The target is a clan AA aspartic protease from Planctomycetota: MNGIVDDQLRALISVSISASNQGVRTELPVWIDTAFNGGLVIPHKHIEALGLIKESTAEAILADGNLVELETYRCVFDWFEQTFETQIVANDGEFALLGTMLLAEHRLSVDYLTRTVEVE

The starting binder is a 93-residue minibinder: NRSGNVSEEEKRALELYRERIQAALDIYKNGDEEGREEIIELASEASDFLRDHGILFYLIEIPDYMVSSAKNGNISMIEFLIRTFARAIAALQ

In silico complex, binder last:
């Protein structure tokens, strides 16, 4: 799987995402974040556009130590030759985040000279 | 996660799910497809448990990934997810 390093030096790849197993897949750019230990987080604007359905509420501790309740959404995505169905949390950033849980069985190569990303 | 409010009973229930999922994986690794189906059922139940109790998002997504990985037949991912689940349970207060 191939991607690019953008002008702001973010390692980006595309992931196919849907609201359901049978639904139309939409390609979404994701920012690979090796400091994020989860799987996938999707911006609110994309949750609405993709029609993802709220599933539950979970608690999280923010960087300032405050406890908050966060809504979760059911999401289906293709990752290599596998389909995953899981709950995700929204963020307010420009990009979805892809974390180490999805990188665990893969090799990540980021080349800042050639501006290329490879996940194999 | 309600890290200050997770009860000992809730933590024990999650650890029991982890243990039963590991046992089901051992059955599957021995070539019995019933083990794979049992992983799907137990991980689905664990996901429901976490949702019903409002437990931490990072922990809540782990059983969902177990279900998908079992459906895909990805044993090494299930093994990783079981270890990750154990660490997440141990971090609950």
């Amino acid at each position: 799987m191939n991607g690019i390093v953008d002008d702001q030096l973010r390692a980006l790849i595309s992931v196919s995402i849907s609201a359901s197993n049978q639904g139309v897949r939409t390609e979404l750019p994701v920012w690979i974040d090796t400091a994020f230990n989860g799987g996938l987080v999707i911006p609110h604007k994309h949750i609405e556009a993709l029609g993802l359905i709220k599933e539950s509420t979970a608690e999280a501790i923010l960087a300032d130590g405050n406890l908050v309740e966060l809504e979760t959404y059911r999401c289906v995505f293709d990752w290599f030759e596998q389909t995953f169905e899981t709950q995700i949390v929204a963020n307010d950033g420009e990009f979805a985040l892809l974390g180490t849980m999805l990188l665990a069985e893969h090799r990540l190569s980021v080349d800042y000279l050639t501006r290329t990303v490879e996940v194999e | 996660n309600r890290s200050g409010n997770v009860s000992e009973e809730e933590k024990r229930a999650l650890e029991l799910y982890r243990e039963r999922i590991q046992a089901a994986l051992d059955i599957y690794k021995n070539g019995d497809e019933e083990g794979r189906e049992e992983i799907i059922e137990l991980a689905s139940e664990a996901s429901d448990f976490l949702r019903d109790h409002g437990i931490l998002f990072y922990l809540i997504e782990i059983p969902d990934y177990m279900v998908s990985s079992a459906k895909n037949g990805n044993i090494s991912m299930i093994e990783f997810l079981i270890r990750t689940f154990a660490r997440a349970i141990a971090a609950l207060q």

The site spans target strands around E55–E59 and Q82–I88, loop residues N37–L40, and a helical patch at M101–A104 with E105 beside it. Every structure and binding change here is computed from predicted interfaces, not measured. Mutations always refer to the binder.

## Candidate 1

R51, in helix 2, forms a salt bridge with target E55 and rests against S56. Is R51K a weaker or stronger partner? Weaker, the prediction says. Lysine keeps both contacts and adds target Q87, but the binder loses distant hydrogen bonds to target E105. Preserving charge is apparently not enough.

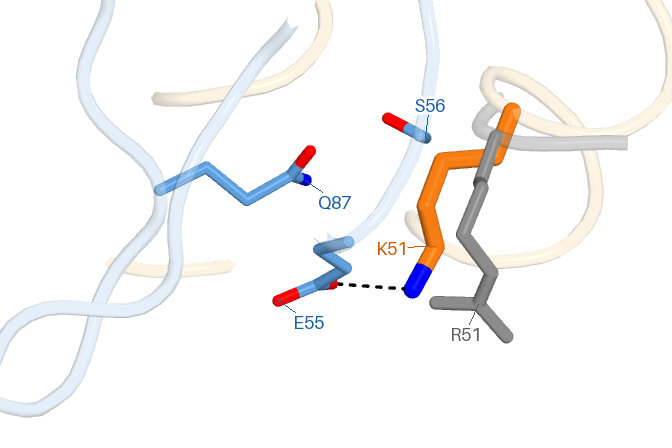
R51K by target E55, S56 and Q87, with the old side chain gray, the new orange and the target blue. Throughout, dashed lines are the polar contacts of just the one model drawn; the discussion ignores those that don't recur across predictions.

## Candidate 2

N1H/R51S/L56R replaces that arginine and two loop residues touching target E59 and A60. Would it bind better or worse? Far worse, by prediction, with no reliable pose. Serine cannot form the salt bridge, though any of the mutations could contribute.

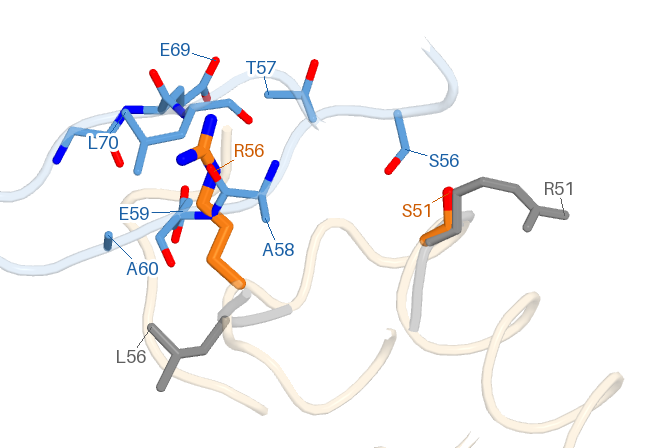
R51S/L56R overlaid on the earlier pose, near target S56–A60.

## Candidate 3

I27R/M77F changes a helix 1 residue without steady target contact and a helix 4 methionine against target M101 and E105. Which way does predicted affinity move? Upward, making this the current lead. Binder F77 also reaches target F84, plausibly filling the hydrophobic patch better. R27 stays out of contact, but its share is not isolated.

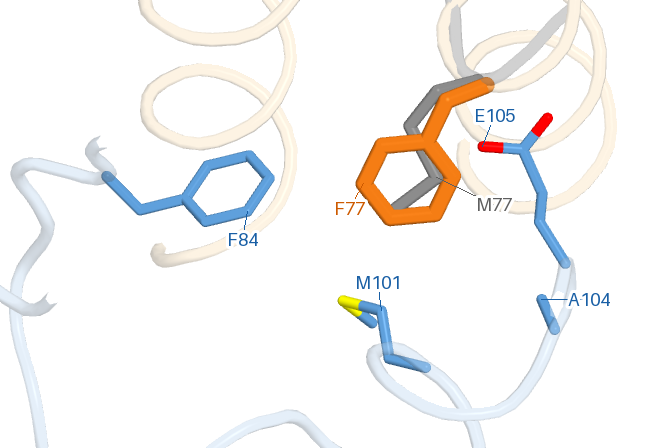
M77F among target F84, M101, A104 and E105.

## Candidate 4

E61, in helix 3, hydrogen-bonds to the target's G39 backbone, and loop residue N74 to target Q82 and E105. Is E61K/N74L worth synthesizing for tighter binding? No, predicted binding is far worse, and no convincing pose emerges. Neither new side chain can accept a hydrogen bond, which may matter.

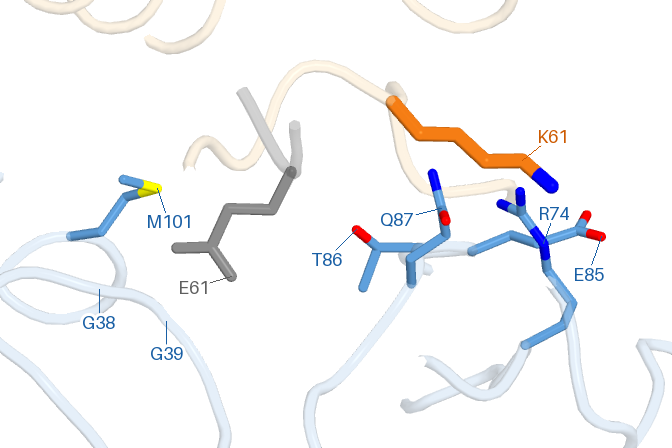
E61K overlaid on the earlier pose, near target G38, G39 and M101.

## Candidate 5

D64, in helix 3, pairs with target R74, hydrogen-bonds to Q87 and touches T86. Should we agree that D64M beats the current lead? No, it is predicted to bind worse. Methionine retains only the T86 contact, suggesting that this spot rewards a carboxylate's polar bonds.

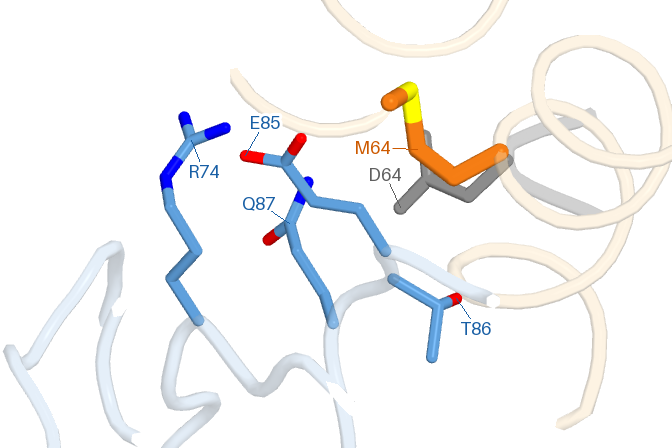
D64M beside target R74, T86 and Q87.

## Candidate 6

G4E/R51M/S69E replaces the salt-bridging arginine and two residues that graze target I61 and F84. Is it a weaker or stronger partner? Much weaker, it appears, as the model cannot place it reliably. Removing a positive charge and adding two negative ones may suit this acidic site poorly.

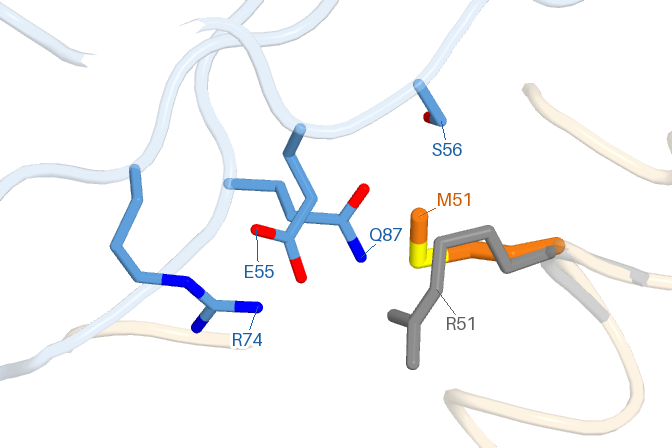
R51M overlaid on the earlier pose, near target E55 and S56.

## Candidate 7

Loop residue I55 makes no steady target contact. Would binding be better or worse after I55G? Better, by prediction, and this becomes the current lead. Binder G55 and F57 both gain backbone hydrogen bonds with target E59, while binder L56 settles against target E59 and I61. Glycine's flexibility probably lets the loop align with the strand.

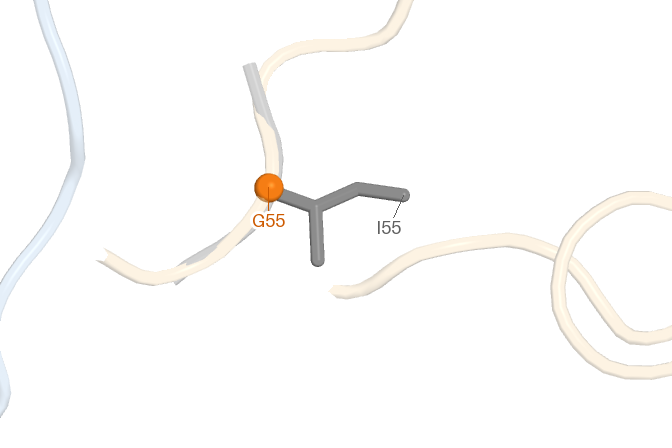
I55G, with no target residue close enough to draw.

## Candidate 8

G4P/S76H changes a loop glycine whose backbone bonds to target E59 and a helix 4 serine bonded to target E105. Where does predicted affinity go? It stays about level, so the current lead stands. Proline loses steady contact and histidine only brushes E105, suggesting that neither bond is essential.

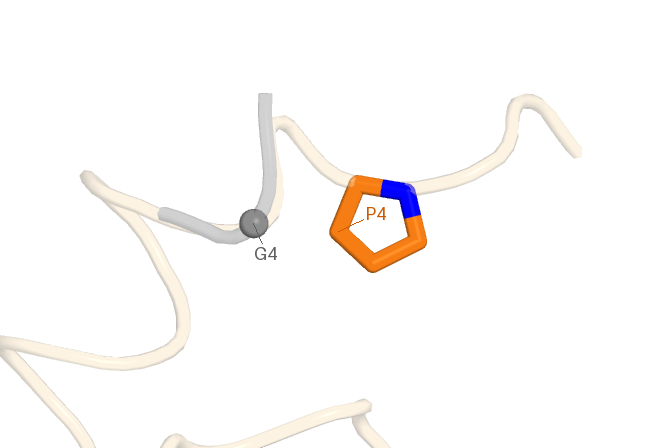
G4P, with the old binder overlaid on the new pose and no target residue close enough to draw.

## Candidate 9

S3 grazes target E59 and L67, while S68 and N72, in helix 3, bond to the backbone of target E85 and T83. Is S3I/S68A/N72S worth making? No, it is expected to bind worse. Isoleucine gains contacts with target E59, I61 and L67, but both helix 3 bonds vanish, as does binder D64's salt bridge. Those losses probably outweigh the gain.

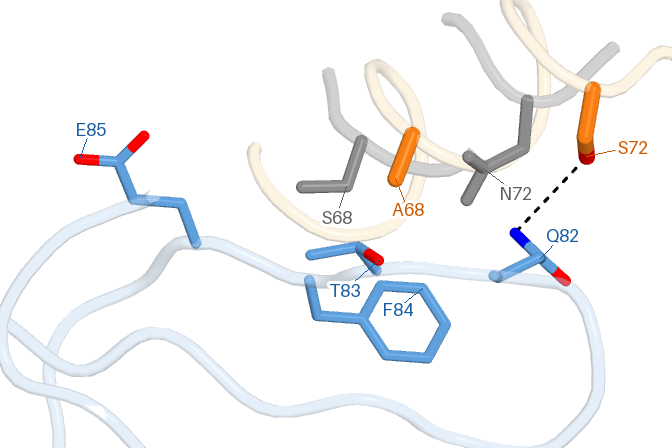
S68A/N72S along target Q82–E85.

## Candidate 10

S3A/H53R/L56D changes that same S3, a helix 2 histidine without steady contact, and the leucine against target E59 and I61. Does the claim that it binds better hold? In the model it does, and all three mutations join the current lead. Alanine rests against E59, aspartate hardly touches it, and arginine makes no steady contact. These contacts do not explain the gain.

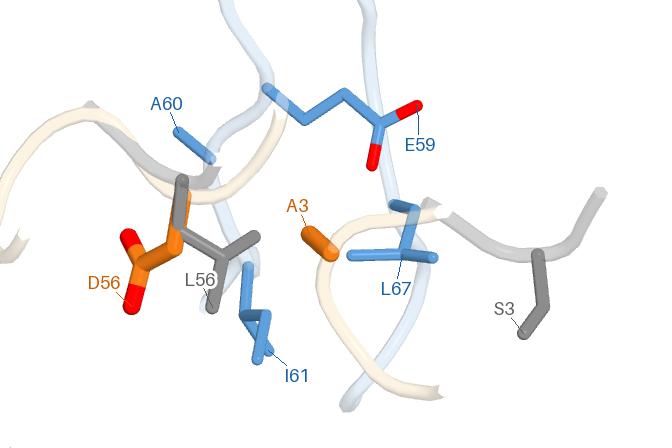
S3A/L56D near target E59, I61 and L67.

## Candidate 11

A3 touches target E59, F57 in helix 3 lies against target A58, T72 and Q87–V89, and E61 bonds to target G39. Is A3E/F57D/E61L weaker or stronger? Far weaker, by prediction, with no dependable pose. Putting a charge in the ring's largely nonpolar seat is one plausible cause.

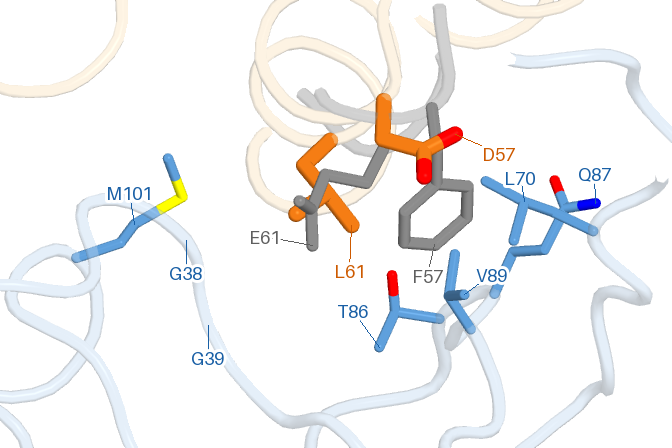
F57D/E61L near target G39, Q87 and V89.

## Candidate 12

F57A/N74T/F80M replaces the same ring, the asparagine bonded to target Q82, and a helix 4 ring against target M101 and A104. Would it bind better or worse? Far worse, the model suggests, finding no trustworthy pose. Lost aromatic packing and the altered loop could each contribute.

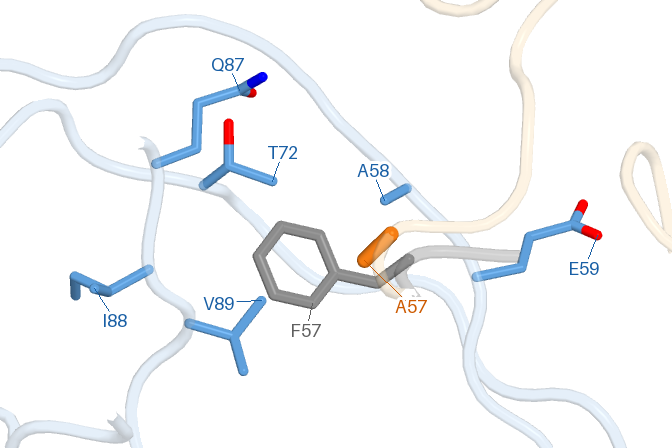
F57A overlaid on the earlier pose, near target A58, T72 and V89.

## Candidate 13

N74V alters only the loop residue that bonds to and rests against target Q82. Which way does predicted affinity move? Sharply downward, leaving no credible pose. Valine cannot supply the amide's hydrogen bond, and its branching may strain the turn between helices 3 and 4.

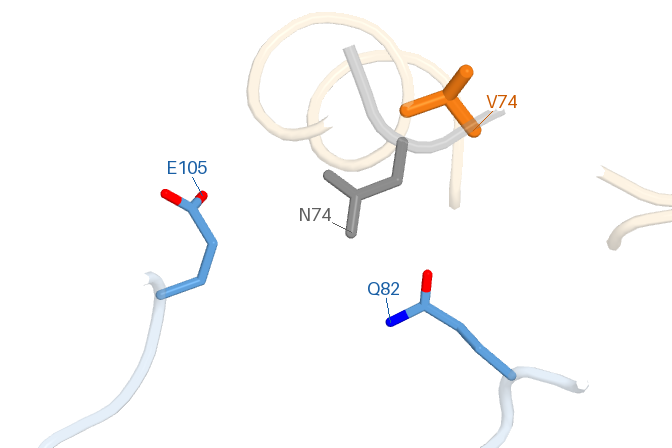
N74V overlaid on the earlier pose, near target Q82 and E105.

## Candidate 14

A3N/D56N/N74Y changes two loop residues beside target E59 and the partner of target Q82. Is it worth synthesizing? No, predicted binding is far worse. The binder adopts a different pose, with tyrosine on target E85–Q87 and neither new asparagine in steady contact. The ring may be too bulky for the original arrangement.

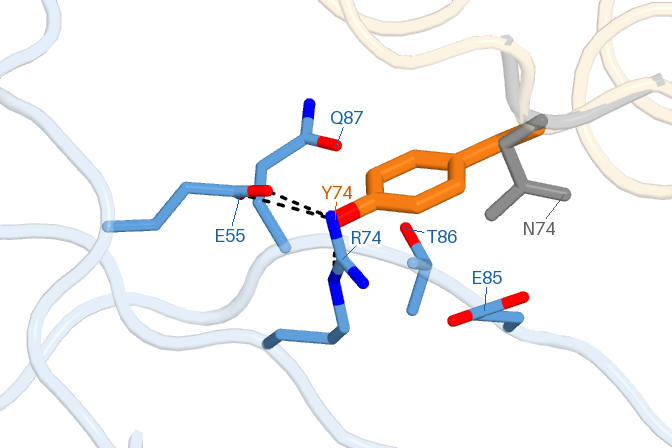
N74Y near target E85–Q87, with the old binder overlaid on the new pose.

## Candidate 15

E61R/D64N replaces the helix 3 acids that engage target G39, R74 and Q87. Should we accept that it outbinds the current lead? No, it is predicted to be far worse, and its placement is uncertain. Asparagine cannot form the salt bridge, and the added arginine may be repelled by target R74.

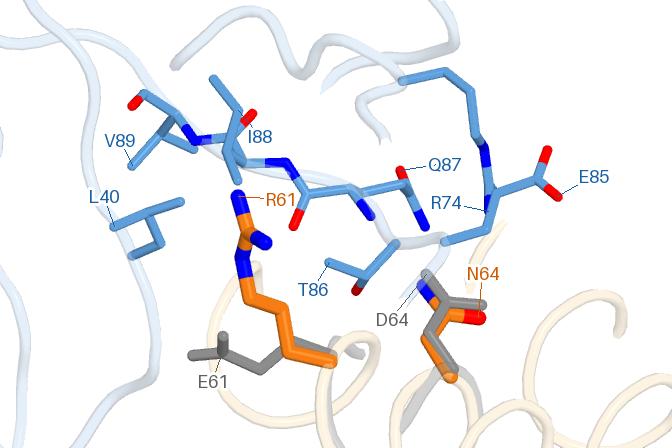
E61R/D64N overlaid on the earlier pose, near target R74 and Q87.

## Candidate 16

A3L/Y65F/N74D changes the neighbors of target E59 and Q82, plus the helix 3 tyrosine nestled among target G39, F77, F84, T86, M101 and L102. Is it weaker or stronger? Much weaker, in the model. Phenylalanine keeps those contacts and leucine adds target I61 and L67. However, aspartate leaves Q82 and sits near target E105, and binder G55 loses its backbone bond. Repulsion from E105 is a plausible cause.

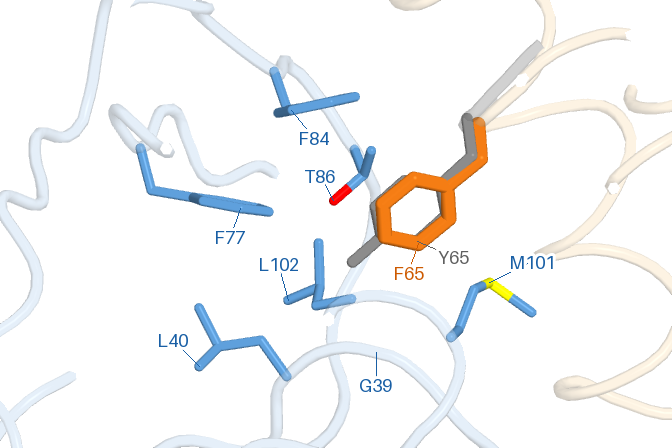
Y65F among target F77, F84, M101 and L102.

## Candidate 17

A3Y/R51Q/Y65T alters the contact with target E59, the salt bridge to target E55 and the pocket tyrosine. Would it bind better or worse? Far worse, by prediction, with no settled pose. Threonine probably underfills the pocket, though the other mutations may add to the loss.

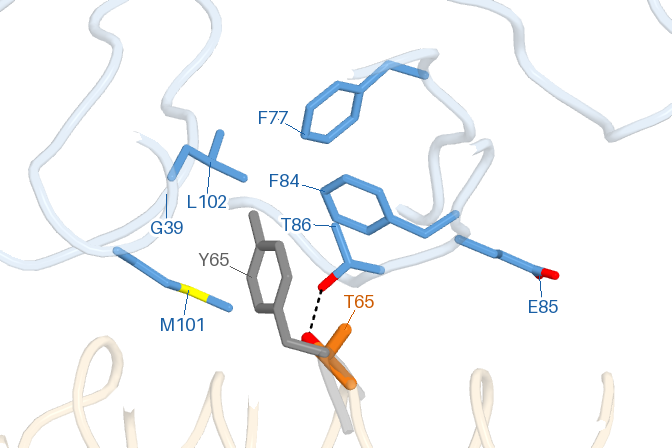
Y65T near target F77, F84 and M101.

## Candidate 18

Y65V changes only the tyrosine in that hydrophobic pocket. Where does predicted affinity go? Steeply downward, without a reliable pose. Valine is nonpolar but short, so the pocket seems to need a ring's size and reach.

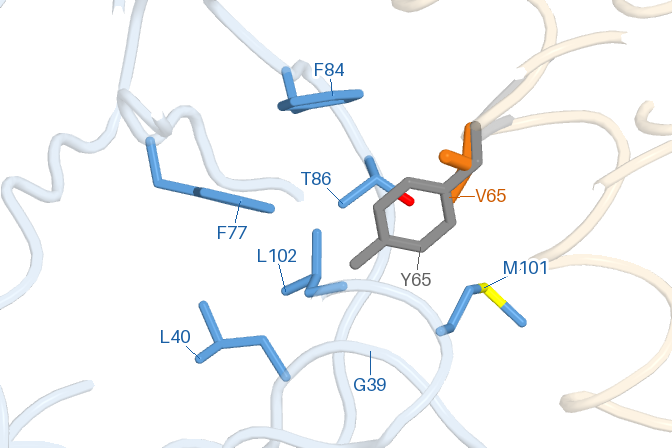
Y65V overlaid on the earlier pose, near target F77, F84 and M101.

## Candidate 19

N74L replaces only the amide bonded to target Q82. Is it worth making? No, it is expected to bind far worse, and the model cannot dock it convincingly. Leucine is similar in size, pointing to the amide's chemistry or its fit to the turn. This mutation could account for candidate 4 by itself, leaving E61K's own effect unknown.

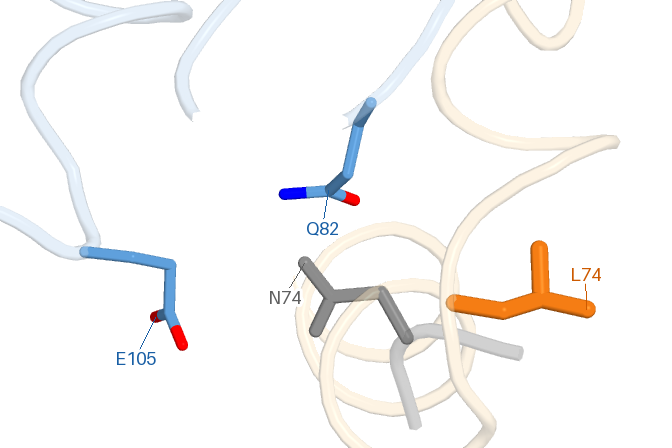
N74L overlaid on the earlier pose, near target Q82 and E105.

## What the target wants

The best design is candidate 10, carrying S3A/I27R/H53R/I55G/L56D/M77F. Its interface is confidently modelled, and it is predicted to bind far better than the start: NRAGNVSEEEKRALELYRERIQAALDRYKNGDEEGREEIIELASEASDFLRDRGGDFYLIEIPDYMVSSAKNGNISFIEFLIRTFARAIAALQ

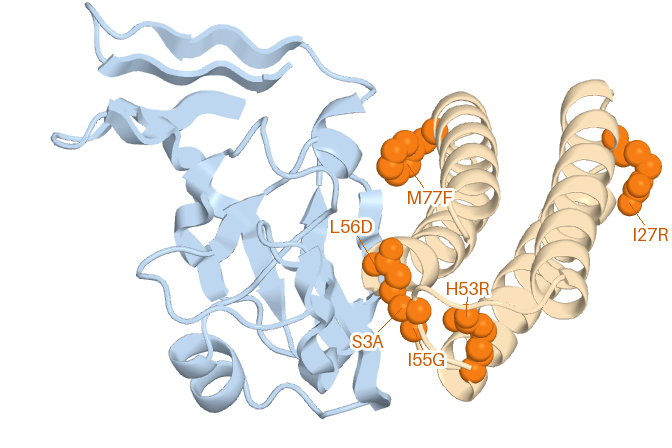
The final complex, with the target pale blue, the binder pale orange and the changed side chains as orange spheres.

The predictions favor a hydrophobic core, with a large aromatic at binder position 65 and binder F77, F80 and L81 gathered around target M101. Binder F57 covers the neighboring strands, and glycine at 55 appears to allow backbone pairing with target E59.

Around that core, they favor specific polar partners: binder R51 for target E55, D64 for target R74 and Q87, and N74 for target Q82. Binder E61, S68 and N72 bond to the target's backbone and look worth keeping, though none was changed alone. Binder positions 4 and 76 seem more tolerant.

The predictions argue against shrinking binder Y65, trading D64 for a nonpolar residue, swapping R51 even for lysine, or replacing N74, where every variant tried fares far worse.